A histidine on a beta strand, the last of three closely spaced ones, marked the site on this target, a HIT domain-containing protein from Actinomycetes. Around it lay aromatic and aliphatic side chains, with charged loops nearby. The structures and binding outcomes here were all predictions, with no measured affinities behind them.

Target: MTGGECYACAREGEFERLPAYERIAADEHWRVVHAVDCALPGWLVLLPRRHLESMAELSDAEAASLGVWQVRLARALAVVTGCRKAYVAQFGEAEGFAHVHFHVVPRGEEWPVEWRGPRVFGLLGAGERAVPVERMEELAGRLAAVLGE

Starting nanobody (VHH): EVQLLESGGGEVQPGGSLRLSCAASGFSLSDATSSWYRQAPGKQREWVSTINLGGITEYAESVKGRFTISRDNAKNTLYLQMSSLRAEDTAVYYCATRVLPSLFFVLGPGRSYWGQGTLVTVKP

Predicted starting complex, target first:
Amino acid sequence: MTGGECYACAREGEFERLPAYERIAADEHWRVVHAVDCALPGWLVLLPRRHLESMAELSDAEAASLGVWQVRLARALAVVTGCRKAYVAQFGEAEGFAHVHFHVVPRGEEWPVEWRGPRVFGLLGAGERAVPVERMEELAGRLAAVLGE
Amino acid sequence: EVQLLESGGGEVQPGGSLRLSCAASGFSLSDATSSWYRQAPGKQREWVSTINLGGITEYAESVKGRFTISRDNAKNTLYLQMSSLRAEDTAVYYCATRVLPSLFFVLGPGRSYWGQGTLVTVKP
């Protein structure tokens, strides 16, 4: 695997063959996926389908729907997971992984303090404790149904 | 070259204590979620404890209150302090790490590395 390849673009090039959890929803500009290697069910990622490495590169057309997408995802997560809040954040600096992506993270109401805020990112890199594929597929189906309404 | 080297296993009487160490090289433990697993003879490997990227610890119910996971980033070493040991704790203990390309990476999997294991025997 070369470090200069964009992981998100490679997956986008296989769009028609992606599992449901990698294409929960999509339009001309945006695609919604479930985070992988993550211990939290319902951790969503909203990413532009076009290769961008900075928010400043978003076109006006892409930017126009960004906030709408973030709210739609927060509402869908409320329905599917019961969360009352969702975190929204953007990072992405690793070589080959700088493709712009927005996290939309359902926040559990009863979470201890050590899981809240930026500390929620400690749930990544979960390995064998990651949400299994079967669960991600189930959530994807439920989320897609809500988002299609 | 990534390596994880466990040490500290051995025989112990019931109620005794051991401290396992896992020395990491070729990467920084500060960039990894680190865990201990164990496998008793004839059993499936089971999760014991995890210290996540943010330093938050979790434990399997069977070891809560008896085991403590910790990480020393300066020594690049993961520890498992085991106390009040029981016969059912007899197993080969493995350290495992999951290394992400970036601290906030979510689009694809990280990489896992495993040690070769260290045997802990609690006498009947």

Numbering ran sequentially along each chain, with no antibody scheme. The binder's CDR3 lay against target His103 and its hydrophobic neighbours, CDR2 sat by target Glu114 and Gly122, and the framework met target Glu128 and Arg129. Each design was built on and compared with the best so far, called the reference, which at first was the starting nanobody.

After V106W, the binder was predicted to bind more loosely. Val106 in CDR3 had nestled among target Ala35, Trp43, Val45, His103 and Leu124, its backbone hydrogen-bonded to that of target Val36. Tryptophan gave no reliable complex, probably because its indole was too large for that pocket.

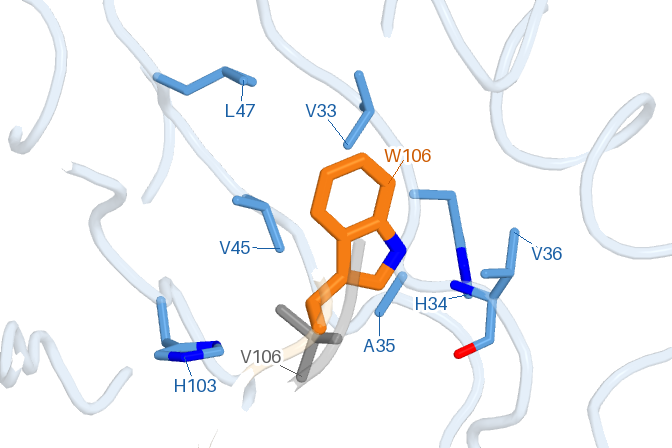
V106W near target Ala35, Val36, Val45 and His103, with the old side chain gray, the new one orange and target residues blue. Each close-up shows one of several predicted models, with close polar atoms joined by dashes; some don't hold up in repeat predictions, and the text doesn't count them.

When it came to T33L, modelled binding got worse. Thr33 in CDR1 had hydrogen-bonded to the backbone of target Leu124. Leucine has no hydroxyl to do that, though the variant could not be placed firmly enough to establish the cause.

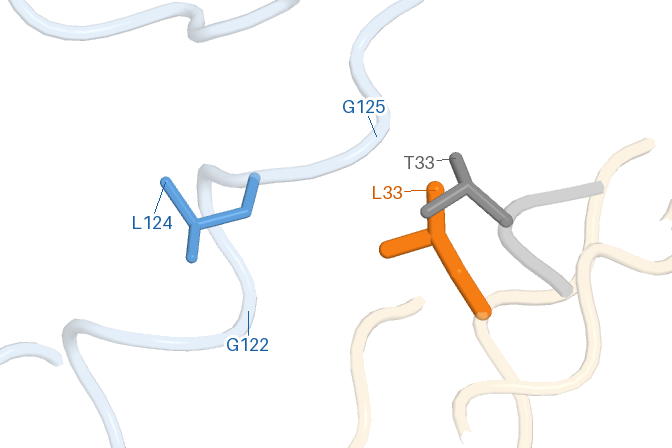
T33L beside target Gly122, Leu124 and Gly125.

Incorporating E58I reduced predicted affinity. Glu58 in CDR2 had formed a salt bridge with target Arg129. Isoleucine presumably left the arginine without its countercharge, and the binding mode became uncertain.

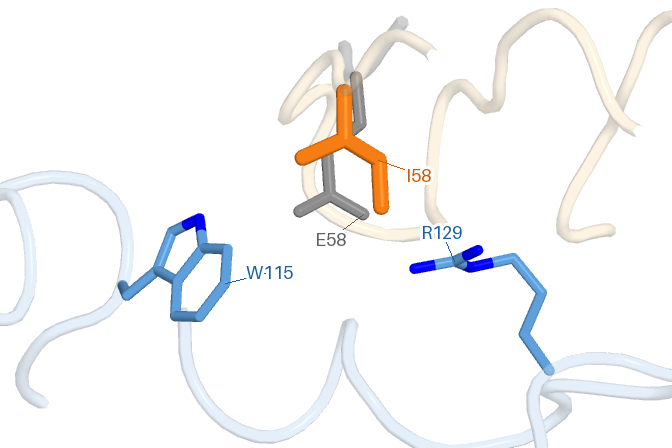
E58I with target Trp115 and Arg129.

After F104L+G110N, a looser hold was expected. In CDR3, Phe104 had rested against target Phe91 and Phe121, while the Gly110 backbone hydrogen-bonded to target Asp37. Lost aromatic packing or a crowded backbone could have been responsible, but no dependable structure emerged to distinguish them.

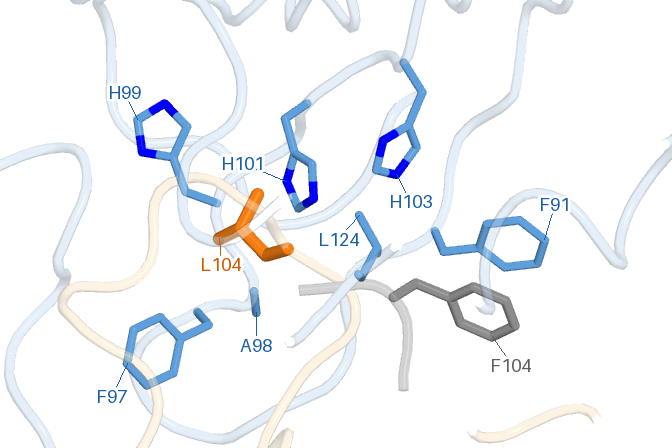
F104L, overlaid on the reference pose, near target Phe91, His101 and His103.

With V106F+P109M, both in CDR3, computed binding got worse. Pro109 had only grazed target Tyr7, Val36 and Asp37, whereas Val106 had occupied the pocket by target Val45. The complex was poorly defined, but the resemblance to V106W suggested too much bulk at binder position 106.

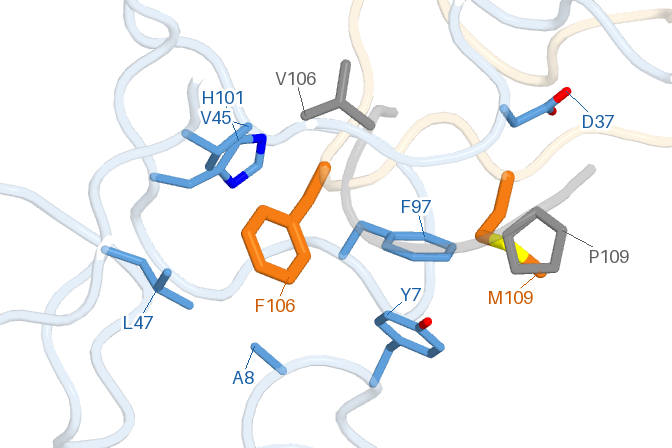
V106F+P109M among target Tyr7, Asp37, Val45 and His101.

Incorporating E58A+G110Y lowered expected affinity and left the binder's placement unclear. Alanine removed the CDR2 charge that had paired with target Arg129, and tyrosine put a large ring where CDR3's backbone had approached target Asp37. Either might have been enough.

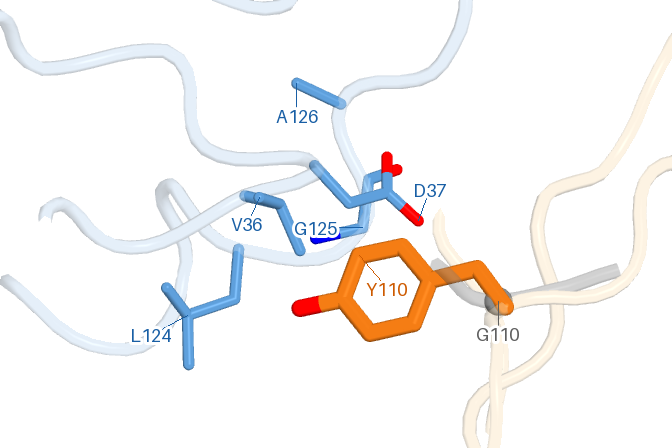
G110Y, overlaid on the reference pose, near target Val36, Asp37 and Gly125.

After F105W+P109E, the prediction was weaker binding. In CDR3, Phe105 had leaned on target Phe97, and Pro109 had brushed target Asp37. A bigger ring may have fitted badly, or glutamate may have repelled the aspartate; without a trustworthy structure, both remained guesses.

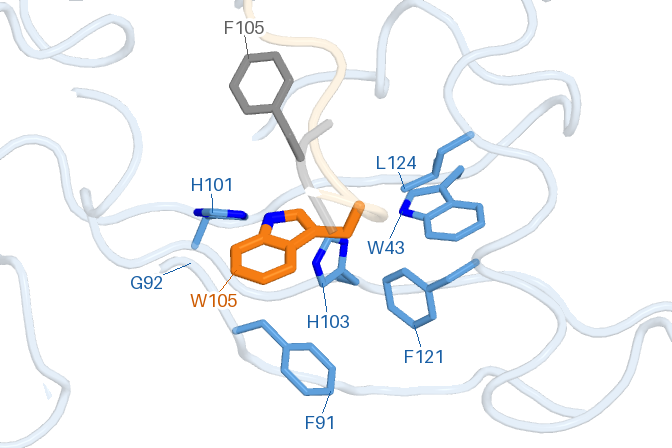
F105W, overlaid on the reference pose, near target Trp43, Phe91 and Phe121.

As for R98Y, predicted binding stayed about where it was. In CDR3, tyrosine traded arginine's salt bridge with target Asp37 for a hydrogen bond and still lay along target Gly125 and Gly127, suggesting that a neutral donor could serve. Elsewhere, binder Thr33 lost its bond to target Leu124, and binder Tyr37 its contact with target Glu128. The reference kept Arg98.

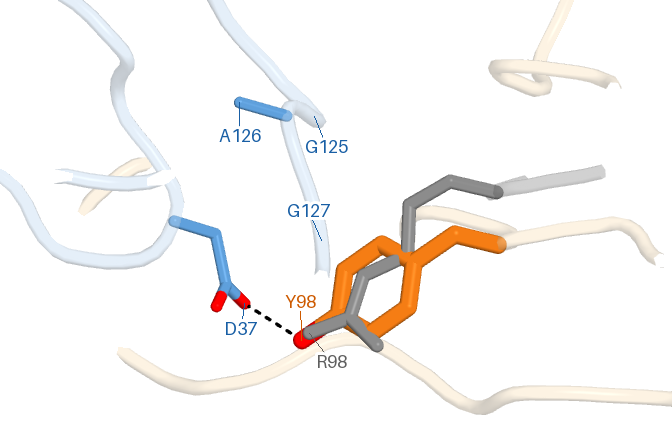
R98Y with target Asp37, Gly125, Ala126 and Gly127.

Incorporating T33P+P101F reduced modelled affinity. Proline removed the CDR1 hydroxyl that had bonded to target Leu124, while phenylalanine replaced a rigid CDR3 residue that had touched target Phe97. Both could have reshaped their loops, and no convincing arrangement was found.

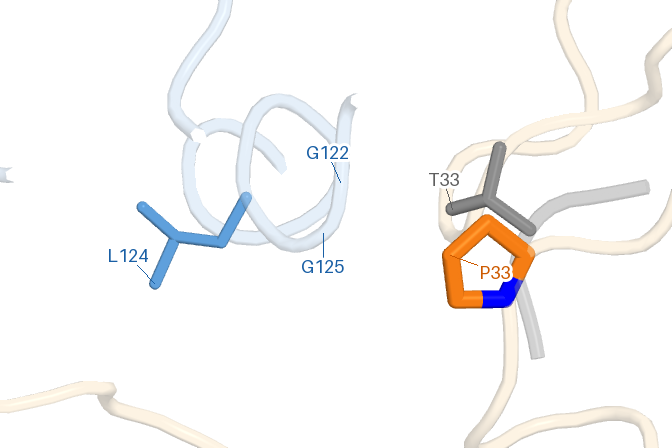
T33P beside target Gly122, Leu124 and Gly125.

After N52P+S102I, the binder was expected to hold less tightly. Asn52 in CDR2 had hydrogen-bonded to the backbone of target Gly122, which proline's side chain cannot do. Ser102 in CDR3 had sat against target Ala94, perhaps with little room for isoleucine. The geometry was too uncertain to say more.

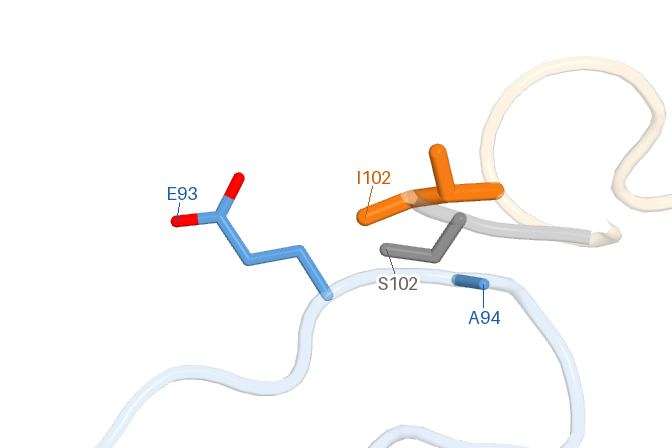
S102I, overlaid on the reference pose, by target Glu93 and Ala94.

When it came to G54F, predicted binding got far better. Gly54 in CDR2 had scarcely reached target Gly122, but phenylalanine spread across the helical patch of target Pro118, Arg119, Phe121 and Gly122. Binder Ile56 also gained contact with target Arg119, and binder Glu58 with target Trp115. Covering that surface with a flat, hydrophobic ring apparently outweighed losing the hydrogen bonds from binder Thr33 and Asn52, along with binder Leu100's contact with target Leu124. This design became the reference.

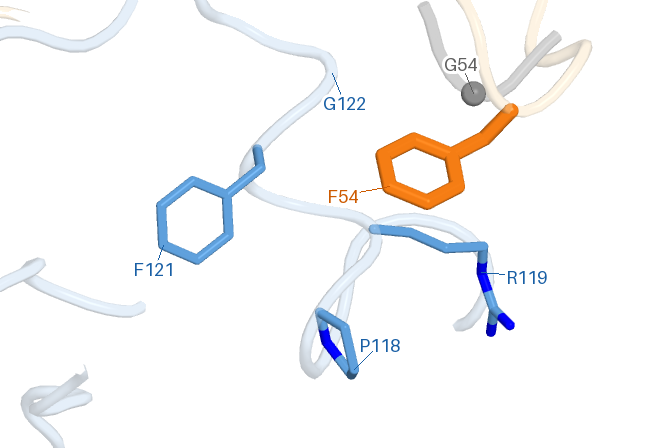
G54F with target Pro118, Arg119, Phe121 and Gly122.

Incorporating I56A+G108V left computed affinity roughly unaltered. In CDR2, alanine kept contact with target Glu114 but gave up Trp115 and Arg119. In CDR3, valine settled against target Tyr7, which glycine had only skimmed, and the binder's Phe104 backbone gained a hydrogen bond to target His101. Gains and losses may have cancelled, and the reference stood.

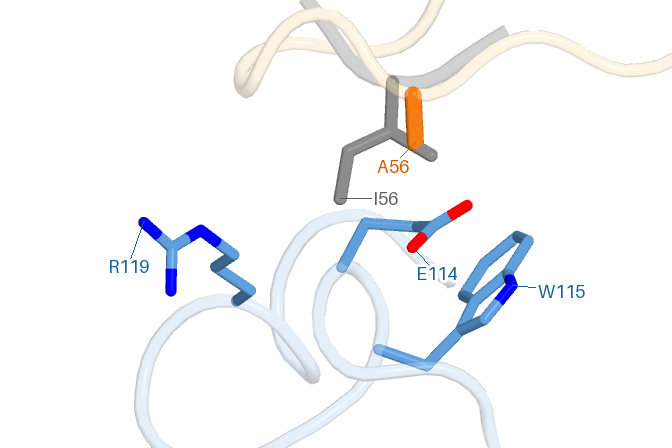
I56A near target Glu114, Trp115 and Arg119.

After I56V+S102R, the binder was predicted to bind far more loosely, with no settled orientation. Valine only trimmed the side chain facing target Glu114, Trp115 and Arg119, where alanine had just been tolerated. Suspicion therefore fell on the long, charged arginine replacing binder Ser102, which now lay against target Phe97.

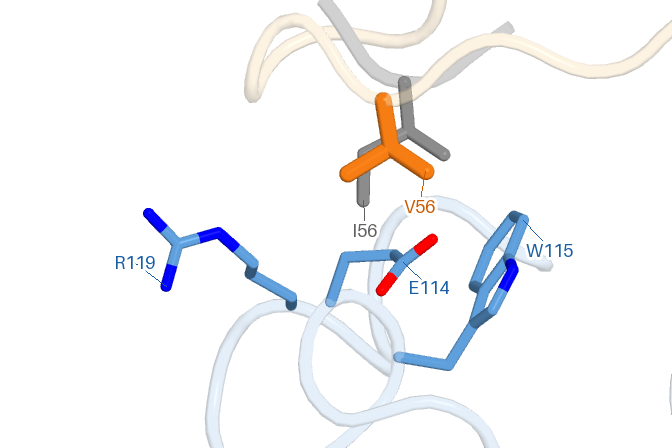
I56V near target Glu114, Trp115 and Arg119.

With L100S+S102W, modelled binding got far worse. In CDR3, serine removed the leucine that had covered target Gly125, and tryptophan added bulk beside target Phe97. The binder could not be positioned reliably, but crowding at its position 102 was again plausible.

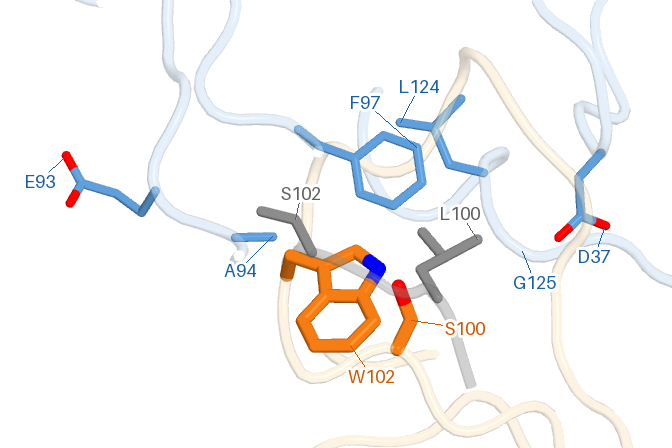
L100S+S102W among target Ala94, Phe97, Leu124 and Gly125.

Incorporating F104M reduced predicted affinity. Binder Phe104 had engaged target Phe91 and Phe121, with a backbone hydrogen bond to target His103. Methionine made no lasting contact. Binder Ser102 and Phe105 also came away from target Phe97, and Phe105 from target Tyr7, so the ring seemed to have anchored this stretch of CDR3.

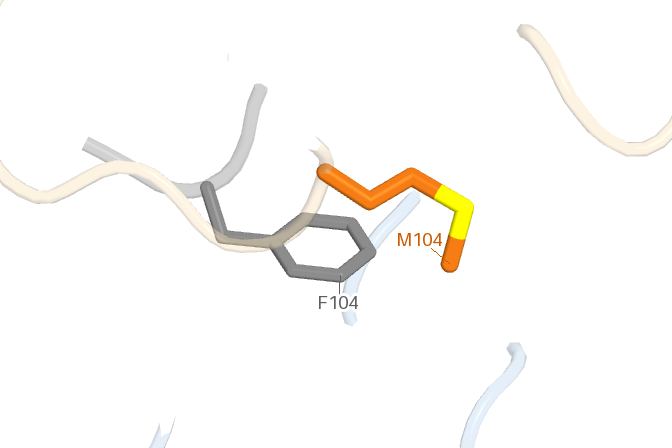
F104M, with the earlier binder overlaid on the new pose and no target residue near enough to draw.

After N52T+G108V, computed binding was looser. Threonine in CDR2 retained contact with target Gly122 and added Trp115. In CDR3, Val108 met target Tyr7, Leu107 reached target Val33 and Pro109 closed on target Asp37. These added contacts did not explain the decline.

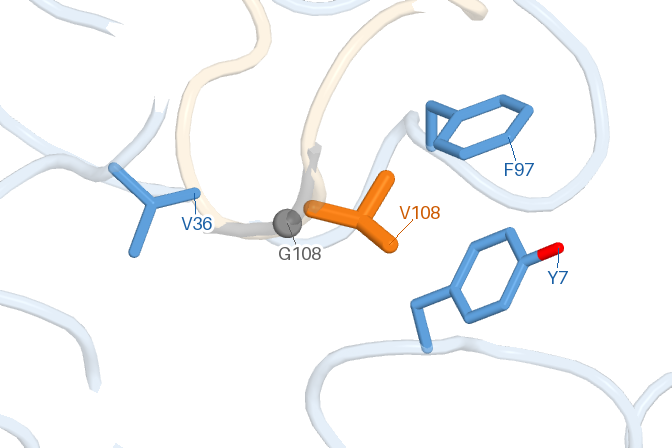
G108V near target Tyr7, Val36 and Phe97.

As for V106A+G108V, predicted binding got better. Binder Ala106 kept the backbone bond to target Val36 and the contact with Leu124, while releasing target Ala35, Val45 and His103. Binder Val108 now touched both target Tyr7 and Phe97. Nearby, binder Leu107 shifted from target Tyr7 to Val33, binder Leu100 regained target Leu124, and the binder's Phe104 backbone bonded to target His101, although binder Glu58 left target Trp115. A smaller pocket residue may have let the loop reseat with valine against the aromatics. Both substitutions entered the reference.

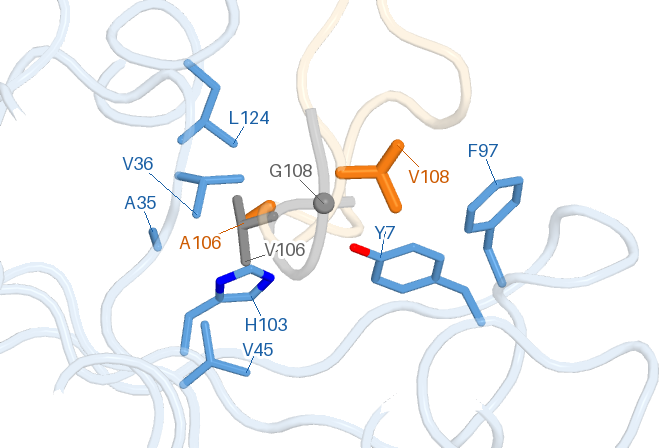
V106A+G108V among target Tyr7, Val36, Val45, Phe97 and Leu124.

Incorporating I56G+A106P boosted expected affinity. In CDR2, glycine gave up isoleucine's packing against target Glu114, Trp115 and Arg119, only grazing the first. In CDR3, proline recovered target Ala35, Val45 and His103 while preserving the backbone bond to target Val36. Binder Leu103 gained target Phe121, and binder Leu107 returned to target Tyr7. Proline's compact ring plausibly filled the pocket and stiffened the loop, though neither substitution was tested alone. Both were kept.

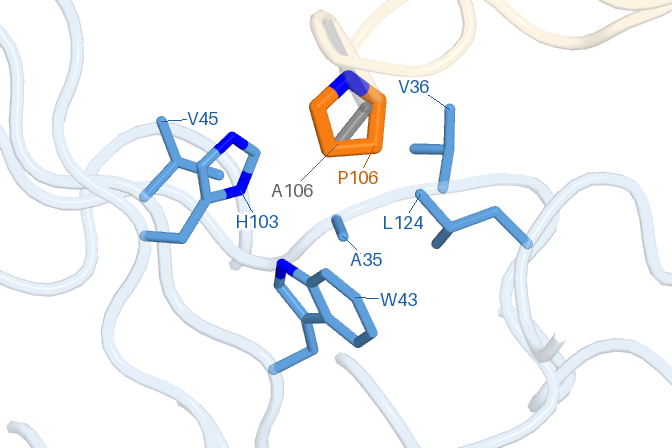
A106P among target Ala35, Val36, Trp43, Val45, His103 and Leu124.

The best design overall thus carried G54F+I56G+V106P+G108V. It was predicted to bind far better than the start, with a confidently modelled interface.

Final nanobody: EVQLLESGGGEVQPGGSLRLSCAASGFSLSDATSSWYRQAPGKQREWVSTINLFGGTEYAESVKGRFTISRDNAKNTLYLQMSSLRAEDTAVYYCATRVLPSLFFPLVPGRSYWGQGTLVTVKP

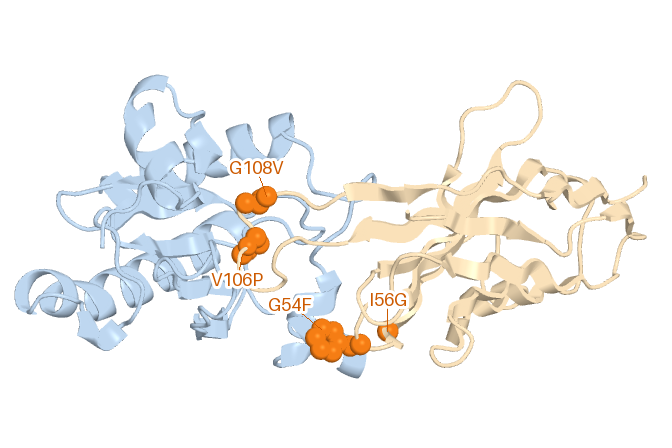
The final complex, with the target pale blue, the binder pale orange and side chains differing from the start as orange spheres.

For this target, the predictions favored an aromatic ring at binder position 54, covering the target helix from Pro118 to Gly122, and another at 104, against target Phe91 and Phe121. They favored a compact residue such as proline at binder position 106, with its backbone bonded to target Val36. Valine at 108, facing target Tyr7 and Phe97, featured in an improvement only alongside a change at 106, and position 56 needed no large side chain.

Around that hydrophobic core, the predictions favored binder Glu58 opposite target Arg129, a hydrogen-bond donor such as arginine or tyrosine at 98 for target Asp37, and threonine over leucine at 33. They argued against large aromatics at binder position 106 and against losing the ring at 104 or the charge at 58. More tentatively, since the evidence came only from paired substitutions, they favored keeping binder Ser102 and Gly110 small.